# Nanobody design against protein TusB

The target is protein TusB from Alteromonadaceae: MILHKLSHSPYSQKNFVSLLTRITDKDGILLTQDATYALSSTEYCQLLLKQTVNVYALEPDTIARGIQPVMSEIQLVDYAEFVTLALKYNNVISW

The starting nanobody, numbered sequentially: QVQLQESGGGLVQAGGSLRLSCAASGGTSSIDVMGWFRQAPGKEREFVAASDLSTGSTYYADSVRGRFTISRDNAKNTVYLEMNSLKPEDTAVYYCAALRVYRDGDDLQVEFDFWGQGTQVTVSS

Modelled complex:
């Protein structure tokens, strides 16, 4: 099981959709930094959730960008919850 | 620089108990979390238990909750795993690990930097 940590905006990352195809349904996705902009797009949220139900976003990064998530299926996590995810997946890959 | 040394493994009958130790040596105060992972033959490595060295928070995999207890001695840079009510499915090589969790600017990083050599735990029926 791999936790995929995304940090780049889906609007500026030219291979975003093709990278998602590498994610299995047992893996997790963690949106950090500018990747949290995906939270304001129903289309991007649905693409993420199609790959896996385990979709998370860092709450501090979301708040810092003034983002209001459009879908409740994506879980906001704080710093301590991030550590729990990293331990659970035991393999974190940054994009 | 940091080295992790496990001890305390062995053979035990089901329902028995073992205590594992992991001592960290070398010169870093940057370790944030220490804990235990295990790997049975032909299976992926899985999380067992961990302790946050600054807050004292403890984390357990569901499969061991209520049976295993992690504790620490910060003066000795050592964590302990007390394993009770052992089952044959607990048979594995147990690895100690030390993690750093930090921000590089806004980029939150987790690094599984340091691993021990492993200690065998075998639970017979």

All structures and binding effects described here are computed predictions, not measurements.

## The binding loops and the target helix

Round 1 makes D32L/V33A/D52P in the starting design, the first baseline, and gives a poorer predicted binder. Neither aspartate has a steady target contact beforehand, and the binder's V33 only grazes target V83. The variant cannot be placed reliably on the target, so contacts do not explain the loss.

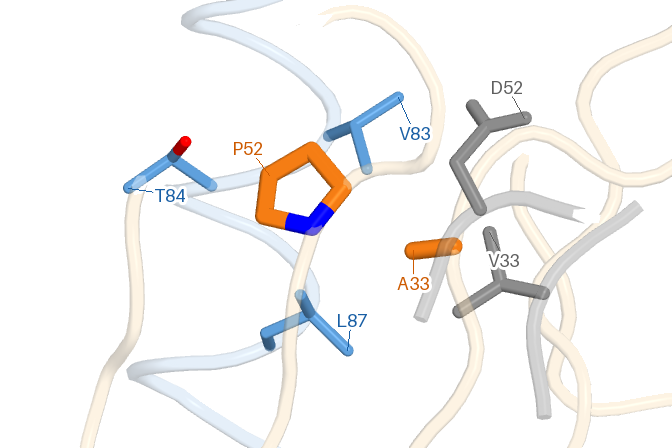
V33A and D52P with target V83, T84 and L87; in close-ups, old side chains are gray, new ones orange and target residues blue. Here and below, any dashes link polar atoms that lie close in one sampled model; the text follows the consensus of the predictions, so the two can differ.

Round 2 tries L99N/L108I/F112Y, and predicted affinity is lower. In CDR3, L99 rests on target L87, L108 on target L58, Y79 and F82, and F112 on target A86 and N90. No dependable pose emerges. Added polarity at 99 and 112 may suit this largely nonpolar surface poorly.

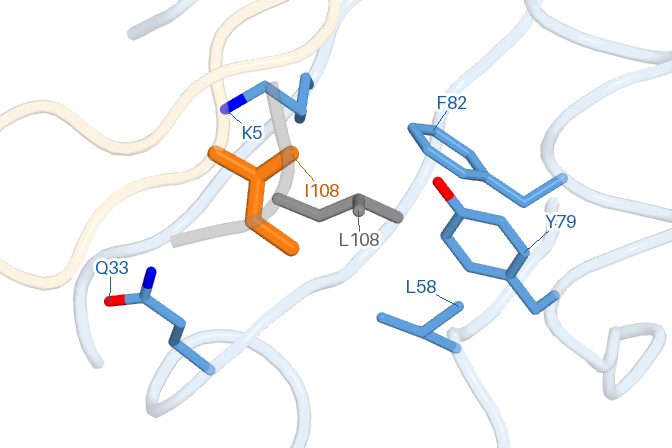
L108I with target K5, Q33, L58, Y79 and F82.

L108Q alone, in round 3, is a poorer predicted binder. Besides its nonpolar contacts, the leucine makes a backbone hydrogen bond to target K5. Glutamine's long polar side chain may be hard to accommodate beside the target's aromatic rings, though the variant's placement is too uncertain to confirm this.

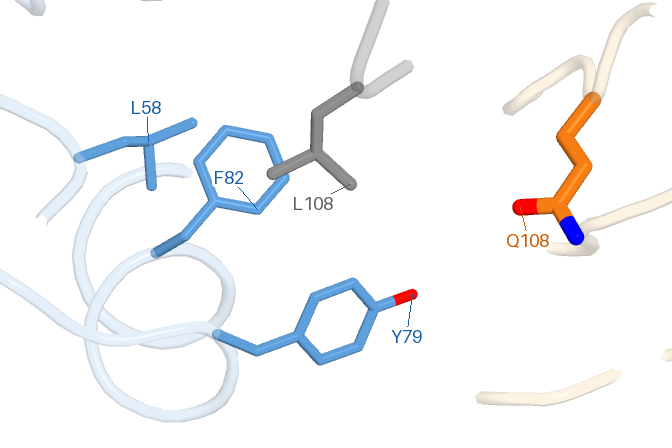
L108Q laid onto the baseline pose, with target L58, Y79 and F82.

With V33A/S57H/L108I in round 4, predicted affinity is higher, and this becomes the baseline. In CDR2, H57 reaches target A80, E81 and T84 and hydrogen-bonds to T84, where serine had no steady contact. A33 settles against target V83, while I108 keeps target K5, Y79 and F82 but leaves L58. The framework shifts too: binder F47 moves from target L87 to K88, and binder R45 loses its backbone bond to target N90. Histidine's longer reach plausibly helps, but no replacement is isolated.

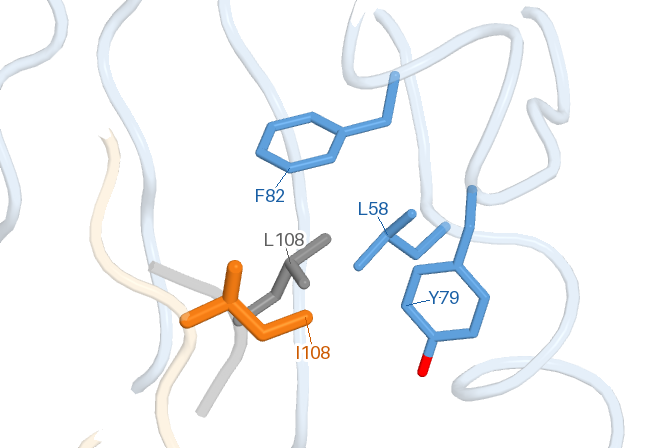
L108I with target L58, Y79 and F82.

Round 5, D52P/R103E/F112I, yields a much poorer predicted binder. In the baseline, D52 lies against target A80 and V83, F112 spans target A86, N90, N91 and V92, and R103 has no steady partner. The variant changes shape and reverses a charge at once, and without a trustworthy pose these effects cannot be separated.

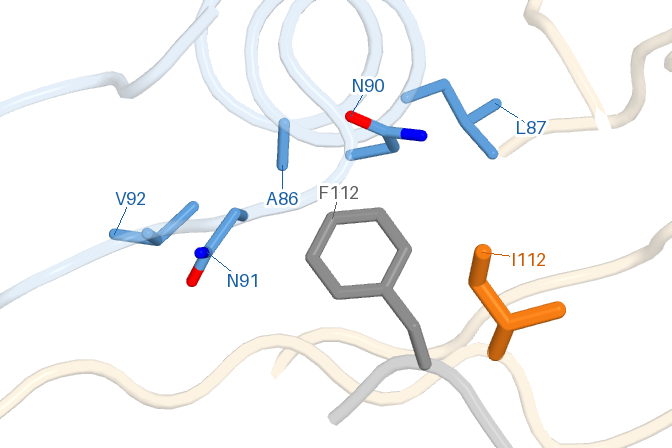
F112I with target A86, L87, N90, N91 and V92.

Predicted affinity is far lower for A33S/L99F/V110N in round 6. All three original side chains meet nonpolar target surface: A33 at V83, L99 at A86 and L87, and V110 at F82, A86 and V92. The new arrangement is unresolved, but adding polar groups and a bulky ring could disrupt that fit.

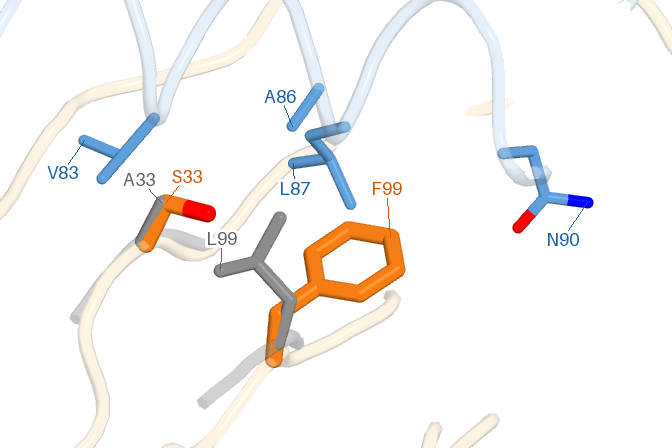
L99F and A33S laid onto the baseline pose, with target V83, A86, L87 and N90.

Round 7 introduces L99K/I108N/F112E and is also a much poorer predicted binder. Two charges and an amide replace hydrophobic side chains that cover target Y79, F82, A86 and L87. Burying such groups costs them their contact with water, a possible reason that no convincing complex forms.

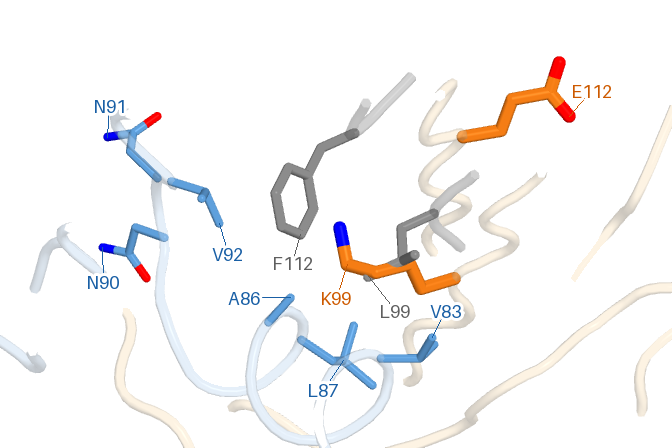
L99K and F112E with target V83, A86, L87 and N90 to V92.

D32L/D52P/L99G, in round 8, is a better predicted binder and the new baseline. L32 in CDR1 covers target Y79, A80 and V83, where aspartate only brushed V83. P52 keeps target A80 and trades V83 for T84. G99 gives up target A86 and L87, while binder F47 regains L87 and binder V110 gains V83. Replacing two acids with nonpolar residues probably suits this helix face. Since D32L and D52P both appear in round 1, their value may depend on the residues around them.

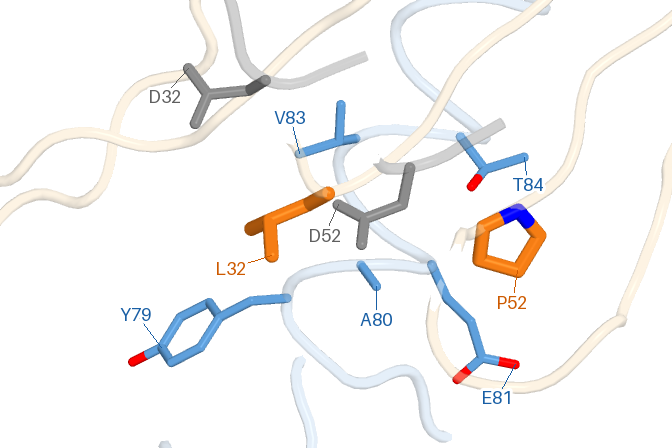
D52P and D32L with target Y79, A80, E81, V83 and T84.

Round 9 tests A33P/A50S/R103D, and predicted affinity is much lower. Binder A33 sits against target V83 and T84, A50 in CDR2 meets target L87, and R103 only skims target Y79. The model finds no firm placement. Proline could distort CDR1, or serine could put a hydroxyl against the target's leucine.

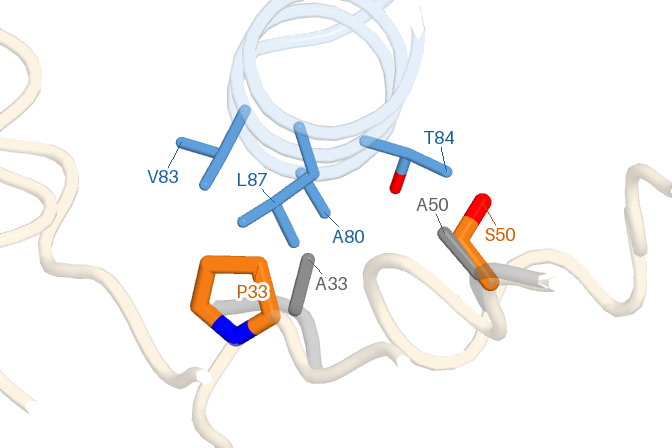
A33P and A50S laid onto the baseline pose, with target A80, V83, T84 and L87.

P52V/A97N/F112H makes a poorer predicted binder in round 10. V52 holds target A80 but loses T84, and H112 holds target L87 but loses A86 and N90. Position 97 in CDR3 stays marginal, and binder A33 and A50 lose target T84 and L87, respectively. Thinner coverage of the helix is a likely cause.

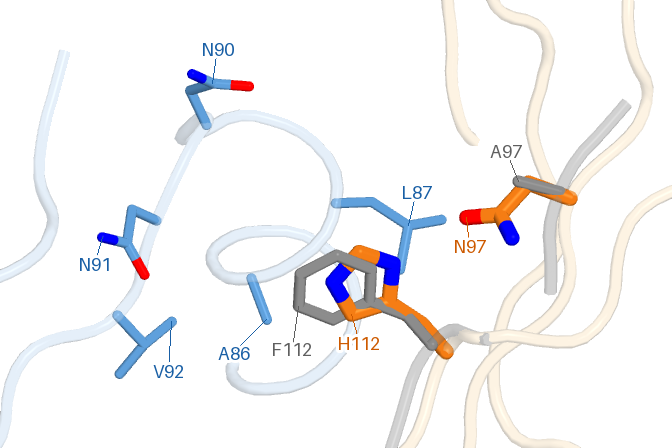
F112H and A97N with target A86, L87 and N90 to V92.

## The edges of the site, around target K5 and Y79

Round 11, L32V/S54G/D107V, leaves predicted affinity about the same, so the baseline stays. The shorter V32 loses target Y79, and G54 in CDR2 drops faint contacts with target D78 and A80. V107 in CDR3 forfeits a salt bridge to target K5 and a hydrogen bond to target Q33, and binder I108 loses its backbone bond to K5. These polar links seem dispensable here, perhaps because water competes for the same groups.

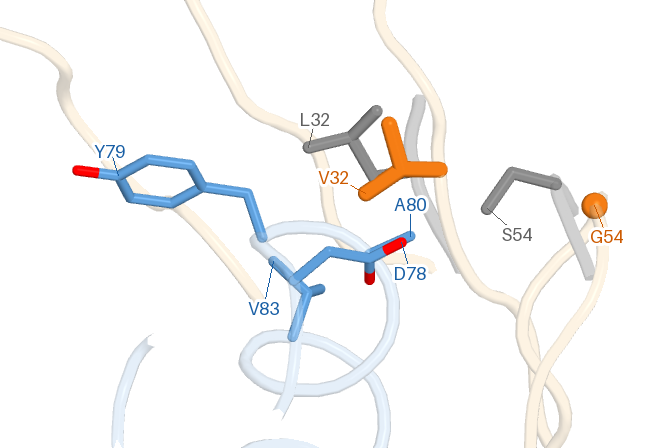
L32V and S54G with target D78, Y79, A80 and V83.

R100W/I108P/V110A in round 12 is a far poorer predicted binder. R100 in CDR3 hardly reaches target V83, whereas V110 lies across target F82, V83 and A86. Alanine would cover less of that patch, and proline restricts the backbone where I108 bonds to target K5. Both explanations are tentative, as the pose is uncertain.

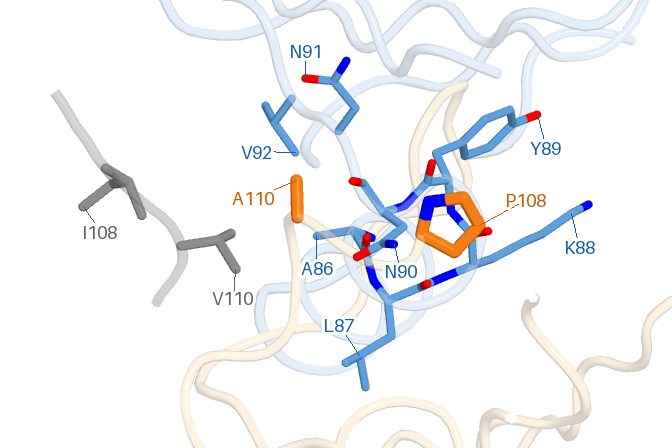
V110A and I108P laid onto the baseline pose, with target A86 through V92.

For I108S alone, in round 13, predicted affinity is essentially unchanged, and isoleucine is retained. Serine keeps the backbone bond to target K5 but loses Y79 and F82. Binder R103 gains a hydrogen bond to target Y79, and binder D106 meets target Q33 while nearing the like-charged D61. A hydrophobic side chain thus appears optional at 108. Small serine may fit where glutamine does not, although the baselines differ.

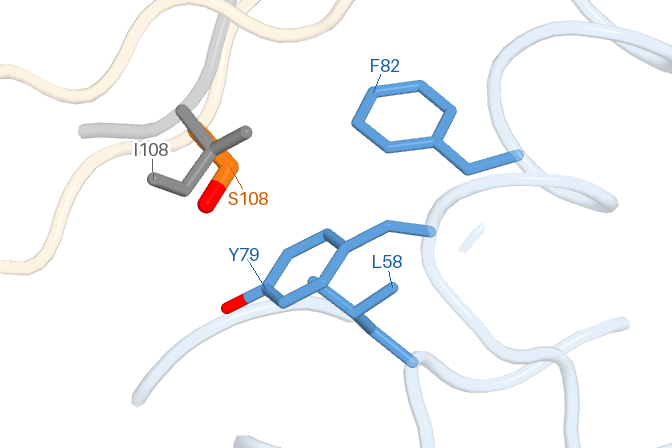
I108S with target L58, Y79 and F82.

Round 14 brings L32Y/T55P/A97T, a predicted binder on a par with the baseline, which stands. Y32 covers target Y79, A80 and V83 just as leucine does, suggesting room for varied shapes. P55 in CDR2 loses a slight touch on target D78, and T97 remains at the fringe of target L87. Binder R103 gains a bond to target Y79, while binder F112 loses target A86.

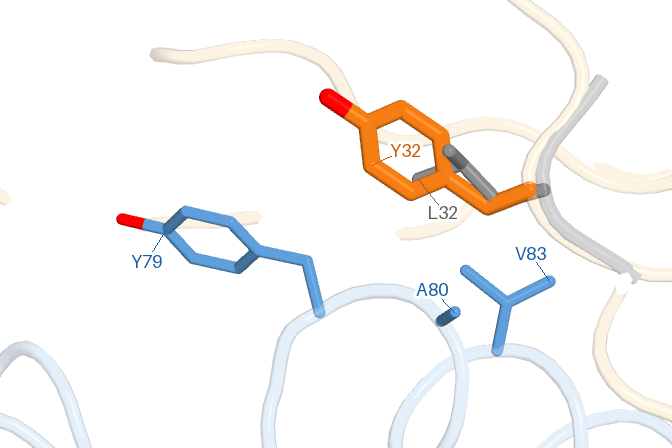
L32Y with target Y79, A80 and V83.

Predicted affinity is much lower with P52L/S54T/D107P in round 15. P52 sits on target A80 and T84, S54 is peripheral, and D107 bonds to target K5 and Q33. The variant has no reliable pose. Round 11 tolerates losing those bonds, so crowding by leucine or a proline-constrained CDR3 seems more likely.

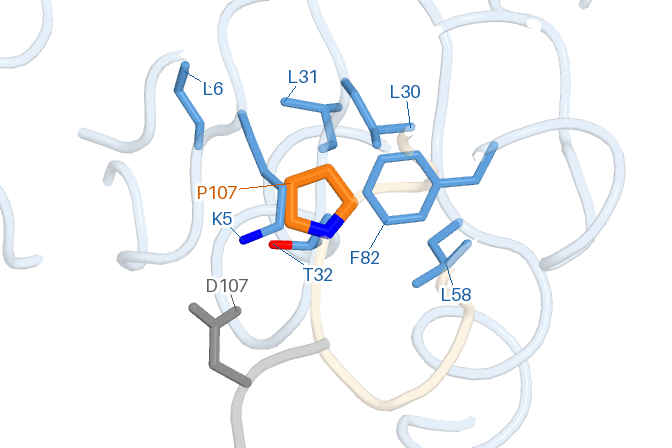
D107P laid onto the baseline pose, with target K5, L6, L30, L31, T32, L58 and F82.

## The helix from target F82 to L87

Round 16 makes F112I alone, giving a better predicted binder that becomes the baseline. Isoleucine keeps target A86 and L87 and lets go of N90. No new contact explains the gain, but a compact aliphatic side chain may fit the helix more comfortably than a ring. The same replacement appears in round 5, where its companions or the earlier baseline may account for the loss.

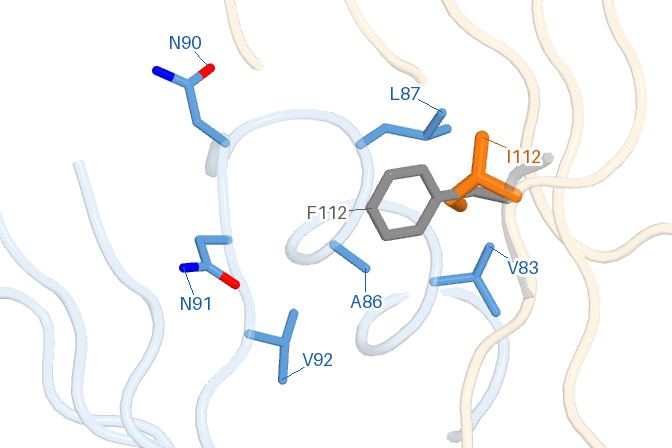
F112I with target V83, A86, L87 and N90 to V92.

P52L/H57Q/V110Y, in round 17, is a much poorer predicted binder. In the baseline, H57 now hydrogen-bonds to target Q75, P52 meets target A80 and T84, and V110 meets target F82, V83 and A86. No pose is well supported, but larger side chains at 52 and 110 may crowd the helix.

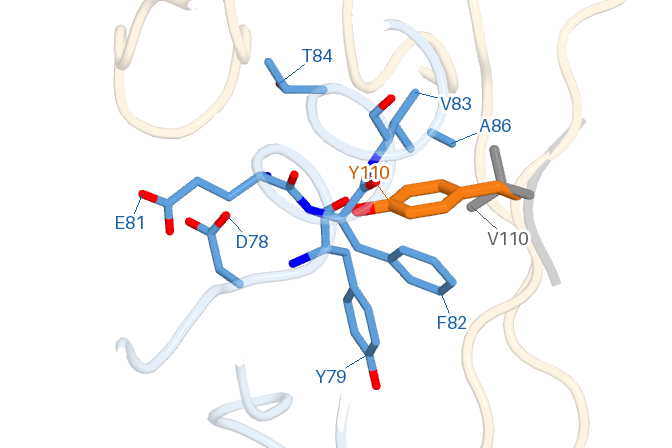
V110Y laid onto the baseline pose, with target D78, Y79, E81 to T84 and A86.

## The whole interface

The best design comes from round 16 and carries D32L/V33A/D52P/S57H/L99G/L108I/F112I. It is a far better predicted binder than the start, with a confidently modelled interface.

Final sequence: QVQLQESGGGLVQAGGSLRLSCAASGGTSSILAMGWFRQAPGKEREFVAASPLSTGHTYYADSVRGRFTISRDNAKNTVYLEMNSLKPEDTAVYYCAAGRVYRDGDDIQVEIDFWGQGTQVTVSS

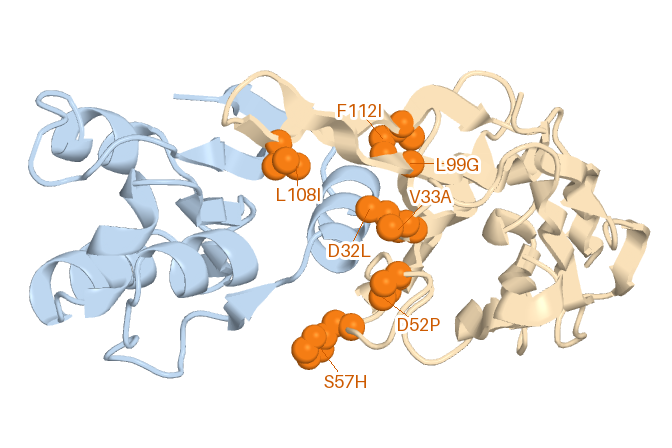
The final complex, with the target pale blue, the binder pale orange and side chains that differ from the start as orange spheres.

The predictions favor compact, nonpolar coverage of the target helix from Y79 to K88. On the binder, L32, A33 and P52 cover its first half, V110 its middle, and I112 target A86 and L87, with support from F37, F47, A50 and Y59. Isoleucine at 112 is the only gain isolated by a single replacement. Position 32 accepts leucine, valine or tyrosine, and glycine suffices at 99.

At the edge, binder H57 bonds to target Q75, and binder D107 and I108 engage target K5, although those K5 links appear expendable. Position 108 accepts isoleucine or serine, while glutamine lowers predicted affinity in the starting design.

The predictions argue against polar or charged side chains at binder positions 99 and 112, leucine at 52, proline at 33, 107 or 108, acids at 103, and departures from valine at 110. These cautions all come from combined replacements, so each is less certain than a result tested alone.